# Changes to a minibinder against the Cdc24 PB1 domain

The target was the PB1 domain of cell division control protein 24 (Cdc24) from Saccharomyces cerevisiae.

Target sequence: SILFRISYNNNSNNTSSSEIFTLLVEKVWNFDDLIMAINSKISNTHNNNISPITKIKYQDEDGDFVVLGSDEDWNVAKEMLAENNEKFLNIRLY

Starting binder sequence: MTDAEIIKIIEDIKNAKSPETVKDLLDFQRYLKQNDLDSALVKKHLRQILKEAQREAAEAAAQ

The two are predicted to dock like this:
Amino acid sequence: SILFRISYNNNSNNTSSSEIFTLLVEKVWNFDDLIMAINSKISNTHNNNISPITKIKYQDEDGDFVVLGSDEDWNVAKEMLAENNEKFLNIRLY
Amino acid sequence: MTDAEIIKIIEDIKNAKSPETVKDLLDFQRYLKQNDLDSALVKKHLRQILKEAQREAAEAAAQ
Repeated sequence: SILFRISYNNNSNNTSSSEIFTLLVEKVWNFDDLIMAINSKISNTHNNNISPITKIKYQDEDGDFVVLGSDEDWNVAKEMLAENNEKFLNIRLY
Repeated sequence: MTDAEIIKIIEDIKNAKSPETVKDLLDFQRYLKQNDLDSALVKKHLRQILKEAQREAAEAAAQ
């Protein structure tokens, strides 16, 4: 399992809080499964009124947030975690 | 612009064999990042190609 540590990139409204929550995901999931799980977690929080996710990024080994938008991107992220022997991934939602 | 189109451009820059290949790849990397076009897959590919270009430039300078 991999732990997603999720925050919102919310720099355009007056409520400038960046909410953080966690979500446990499985390596065998595909990208669509990730999206469904994230949306389900969001619907169960106080922020049910937030618009659907338009973009997901994760923090790579350089500290840059790169787009996670496909099964191929997910495979790259998993390769990085395996190489670094890490079980968590910092996720930014847009 | 799709990942496939971006990867084609990266390969075209590398295959041009210009003395400015490394600079051109770094400029394109900046463009991609500024426009949210640097997916994880694109960044991985660009890193591999840039590493090869840098090695080739170093070898040429040693001649």

All structures and binding outcomes described here were predicted by computer rather than measured.

1. Grafting the change of lysine 43 to asparagine onto the starting binder, the first parent, greatly loosened its predicted grip. In the binder's third helix, Lys43 had rested against the target's Asp60 and formed salt bridges with Asp60, Asp62 and Asp64. With asparagine, the binder could not be placed reliably, probably because a short, neutral amide cannot satisfy that acidic cluster.

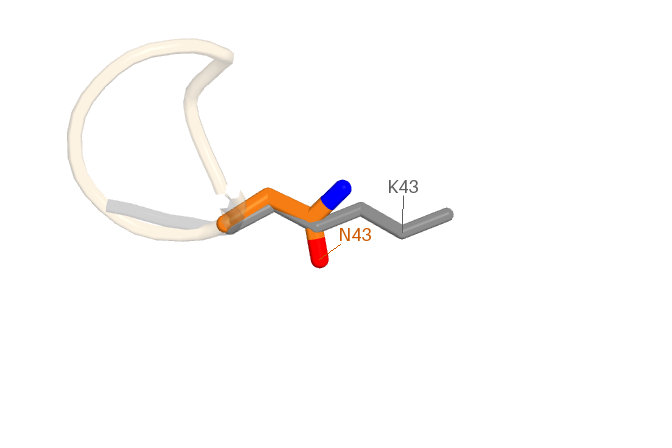
Lysine 43 to asparagine, with the old binder laid onto the new pose, the old side chain gray and the new orange; target residues, blue in close-ups, are too distant to appear here. Only one of the repeated predictions is pictured each time, with dashes for its possible hydrogen bonds; only those that persist from model to model count as bonds in the text.

2. According to the prediction, changing lysine 33 to tyrosine made the binder far worse at holding the target. Lys33, in the second helix, had paired with the target's Asp64, whereas the variant found no convincing position. Losing a positive charge beside the same acidic patch was a plausible cause, as was the ring's bulk.

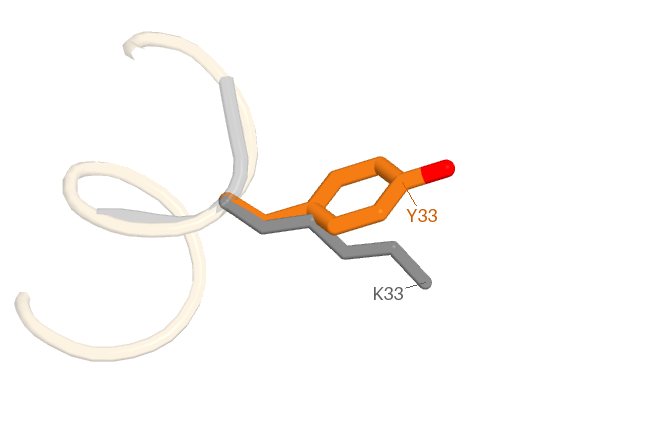
Lysine 33 to tyrosine, with the old binder superposed on the new pose and no target residue near enough to draw.

3. The leucine 41 to methionine variant was compared with the parent, and its predicted binding was judged much worse. Leu41, early in the third helix, had lain against the target's Glu72 while its backbone hydrogen-bonded to Asp73. Methionine left the docking uncertain. Since it could offer the same backbone bond, the fault presumably lay in its side chain's shape or flexibility.

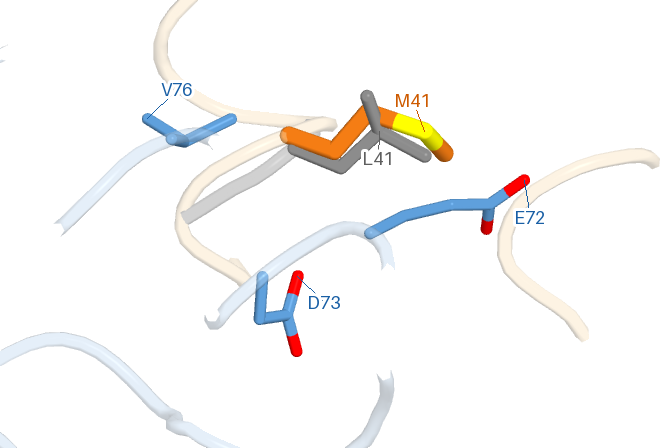
Leucine 41 to methionine, with the target's Glu72, Asp73 and Val76.

4. Much weaker binding was computed for aspartate 38 to serine. From the loop before the third helix, Asp38 had made a backbone-to-backbone hydrogen bond with the target's Val67. Serine gave no dependable complex. Although the bond did not involve the side chain, a smaller residue may have been less able to hold the loop in shape.

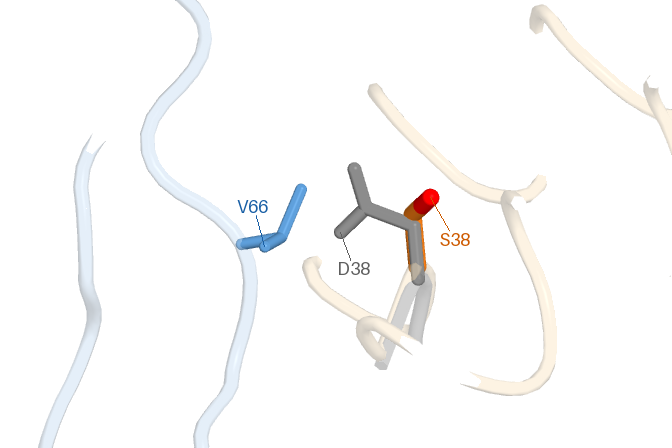
Aspartate 38 to serine, with the target's Val66.

5. With serine 18 changed to aspartate, interaction with the target was predicted to be strongly disfavoured. Ser18 sat in a binder loop with no lasting hold on the target, yet the variant had no well-defined binding mode. The contacts did not explain this result.

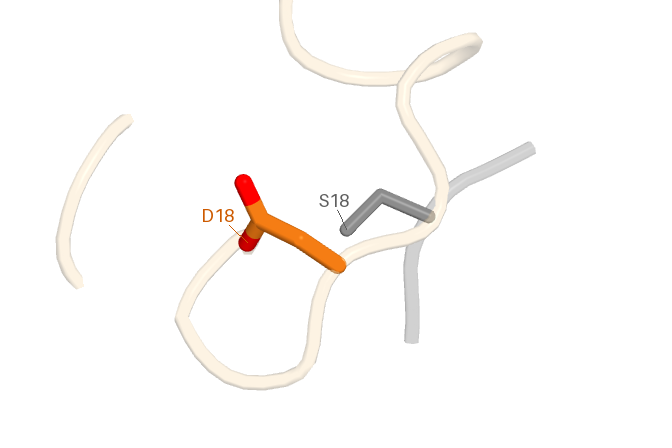
Serine 18 to aspartate, with no target residue close enough to show.

6. Modelled binding strength for the lysine 44 to valine variant seemed far lower than for the parent. Lys44, in the third helix, had leaned on the target's Val76 and made a salt bridge with its Glu79. With valine, the binder's placement became doubtful. Valine lacks both the reach and the charge of lysine and is less suited to a helix, any of which could have contributed.

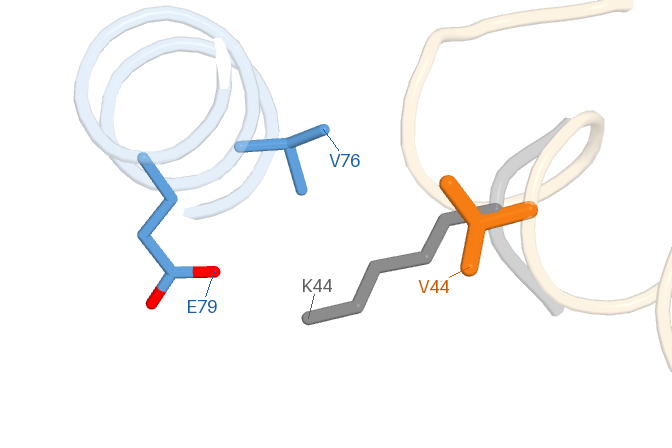
Lysine 44 to valine, with the target's Val76 and Glu79.

7. Changing aspartate 38 to glycine in the parent sharply loosened its predicted grip. The backbone link to the target's Val67 gave way to a complex too uncertain to interpret. As with serine, a small residue served poorly here, and glycine may have let the loop move too freely.

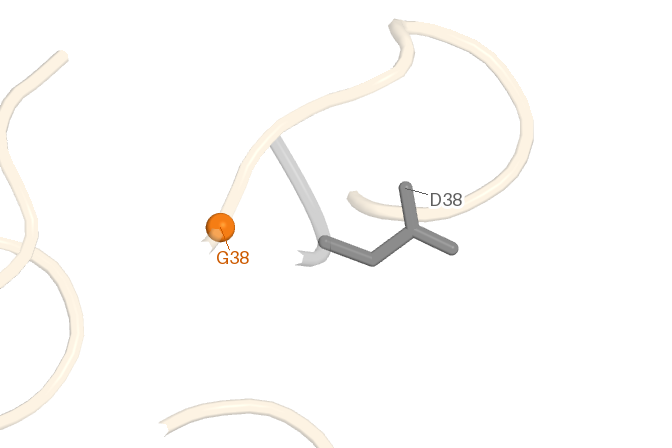
Aspartate 38 to glycine, with the old binder overlaid on the new pose and no target residue within drawing range.

8. The prediction was that aspartate 36 to glutamine made the binder much worse at holding the target. Asp36, also in the loop before the third helix, had formed salt bridges with Lys55 and Lys57 on a target strand. No trustworthy arrangement emerged with glutamine, suggesting that those lysines needed a negatively charged partner.

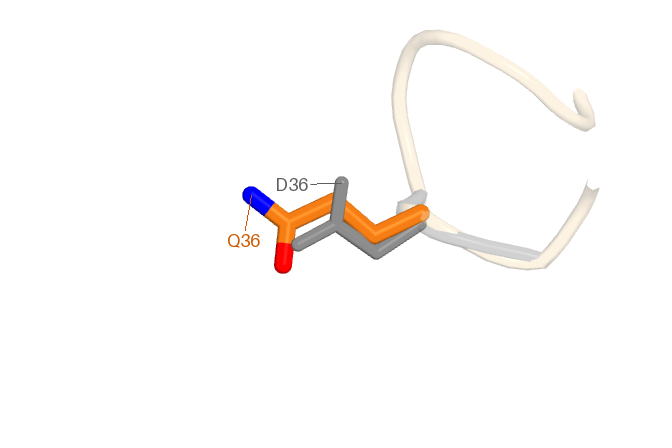
Aspartate 36 to glutamine, with the old binder laid onto the new pose and no target residue near enough to appear.

9. Set against the parent, the aspartate 38 to asparagine variant was judged better in predicted binding, and it became the new parent. Asn38 kept the backbone hydrogen bond to the target's Val67, so the contacts alone did not account for the gain. Unlike serine or glycine, asparagine removed the charge while preserving the size, which may have suited a largely acidic target surface.

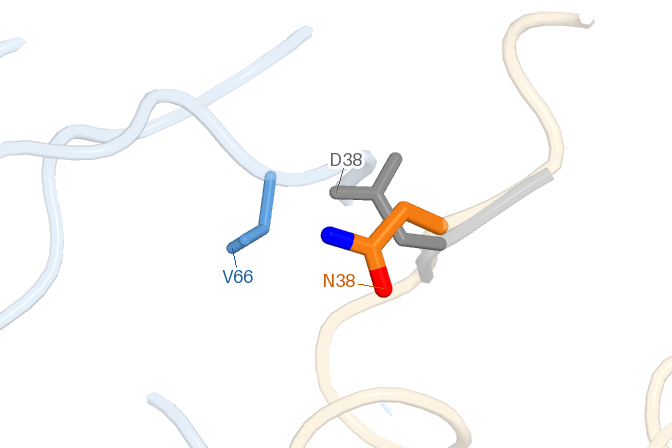
Aspartate 38 to asparagine, with the target's Val66.

10. For aspartate 36 to glycine, computed binding was far weaker. In the Asn38 parent, Asp36 had nestled against the target's Lys55, made a backbone hydrogen bond to it, and paired its charge with Lys55 and Lys57. The glycine variant could not be docked with any certainty. Loss of the carboxylate was again the likely cause, perhaps compounded by a looser loop.

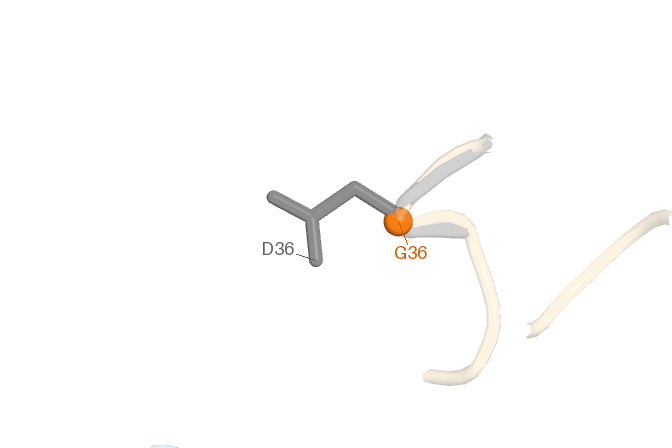
Aspartate 36 to glycine, with the old binder superposed on the new pose and no target residue close enough to draw.

11. With aspartate 24 changed to tyrosine, interaction with the target was expected to be favoured, and Tyr24 was carried forward alongside Asn38. Neither residue at this second-helix position made a persistent contact with the target, so the interface offered no direct explanation. Reducing the binder's negative charge or steadying its helix may have helped.

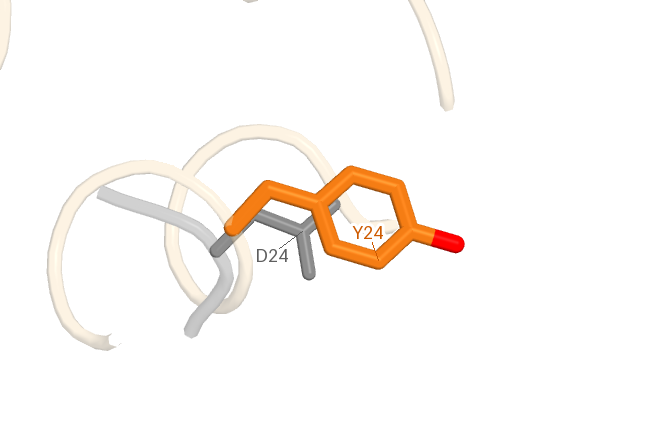
Aspartate 24 to tyrosine, with no target residue within drawing range.

12. Predicted binding strength for the asparagine 38 to glycine variant appeared much lower than for the parent. Asn38 had bonded through its backbone to the target's Val67, and glycine again left the binder without a clear position. Having now fared badly in place of both aspartate and asparagine, glycine strengthened the inference that this loop needed a substantial side chain here.

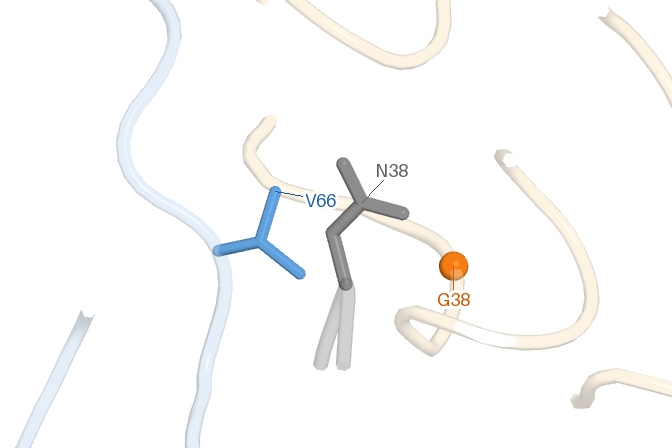
Asparagine 38 to glycine, with the target's Val66.

13. Grafting aspartate 36 to glutamine onto the parent, which now carried Tyr24 and Asn38, greatly loosened its modelled grip. Asp36 had still been packed and backbone-bonded to the target's Lys55, with salt bridges to Lys55 and Lys57, while the variant yielded no reliable complex. The gains elsewhere apparently could not make up for losing this charge pairing.

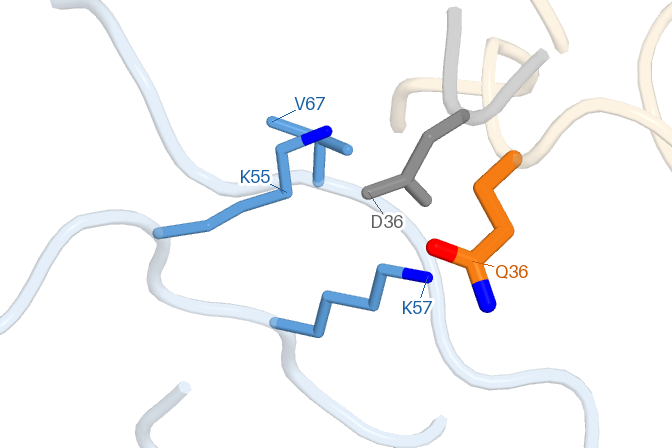
Aspartate 36 to glutamine, with the target's Lys55, Lys57 and Val67.

14. According to the prediction, leucine 41 to tryptophan made the binder worse at holding the target, and the parent was retained. Trp41 kept leucine's packing against the target's Glu72 and its backbone bond to Asp73, and also reached Val76. The binder's Ser39 gained a hydrogen bond to the target's Asp73, but the binder's Lys44 lost its packing against Val76. The large ring seemed to have displaced the lysine from that surface, at a cost the new contacts did not repay.

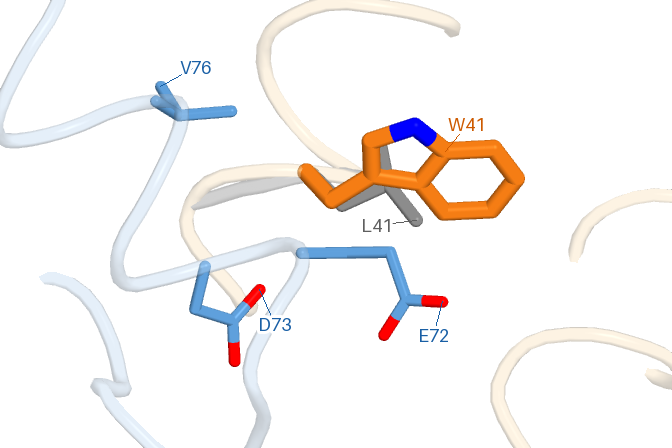
Leucine 41 to tryptophan, with the target's Glu72, Asp73 and Val76.

15. The asparagine 38 to isoleucine variant was weighed against the parent, and its predicted binding was judged better, so Ile38 was carried forward with Tyr24. The backbone bond to the target's Val67 persisted, while the binder's Arg47, in the third helix, gained a salt bridge with the target's Asp60 and packing against its Glu61. Position 38 evidently did not need a polar side chain. Isoleucine branches close to the backbone and may have stiffened the loop, seating the following helix better against the acidic cluster.

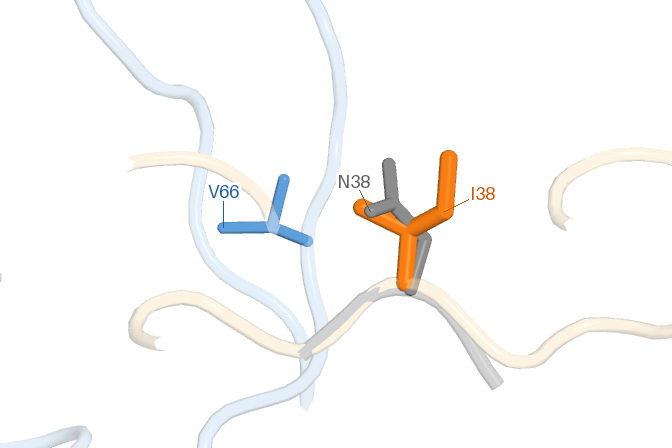
Asparagine 38 to isoleucine, with the target's Val66.

16. Computed binding for serine 39 to lysine was far weaker than for the parent. Ser39, at the end of the loop, had only grazed the target's Val66, Val67 and Asp73, and with lysine the binder's position was unresolved. A positive charge might have seemed welcome near Asp73, but the long side chain possibly did not fit between the binder's Ile38 and Ala40, both bonded to the target's backbone.

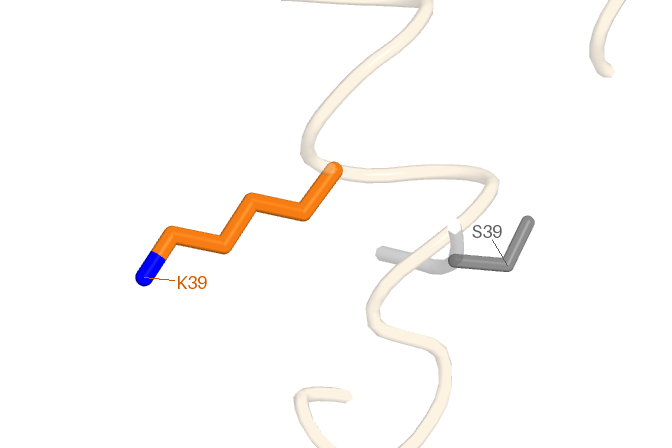
Serine 39 to lysine, with the old binder overlaid on the new pose and no target residue near enough to show.

The best design overall came from trial 15 and was predicted to bind far better than the starting binder. Its net changes were aspartate 24 to tyrosine and aspartate 38 to isoleucine.

Final binder sequence: MTDAEIIKIIEDIKNAKSPETVKYLLDFQRYLKQNDLISALVKKHLRQILKEAQREAAEAAAQ

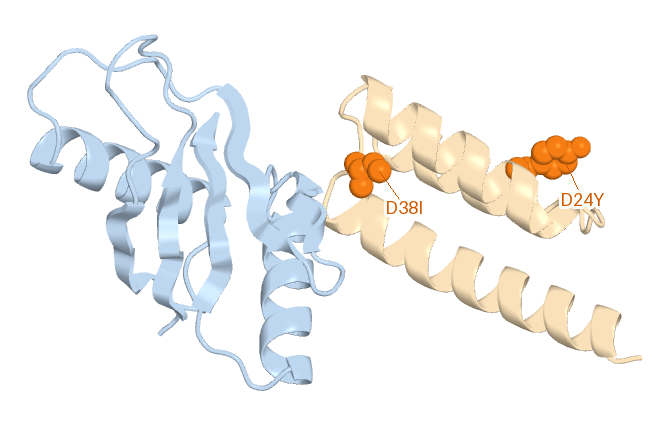
The whole final complex, with the target pale blue, the binder pale orange, and the changed side chains Tyr24 and Ile38 as orange spheres.

The predictions favoured a binder that matched the target's charges on either side of a backbone pairing. The binder needed an acidic Asp36 facing the target's Lys55 and Lys57. Long, basic side chains on its third helix met the target's acids: Lys43 reached Asp60, Asp62 and Asp64 while lying on Val66, Lys44 reached Glu79 across Val76, and Arg47 engaged Asp60, Glu61 and Asp62. Lysine was also preferred to tyrosine at binder position 33, although its salt bridge was absent from the final interface.

In the middle, the backbones of the binder's Ile38 and Ala40 bonded to the target's Val67, and that of Leu41 to the target's Asp73. Ala40, which like Arg47 was never varied, tucked against the target's Tyr58, Asp73 and Val76. At binder position 38 the predictions favoured an uncharged side chain larger than serine, with isoleucine ahead of asparagine. They preferred leucine at 41 and, away from the interface, tyrosine over aspartate at 24. The things to avoid were neutralising positions 36, 43 or 44, glycine or serine at 38, lysine at 39, methionine or tryptophan at 41, and aspartate at 18.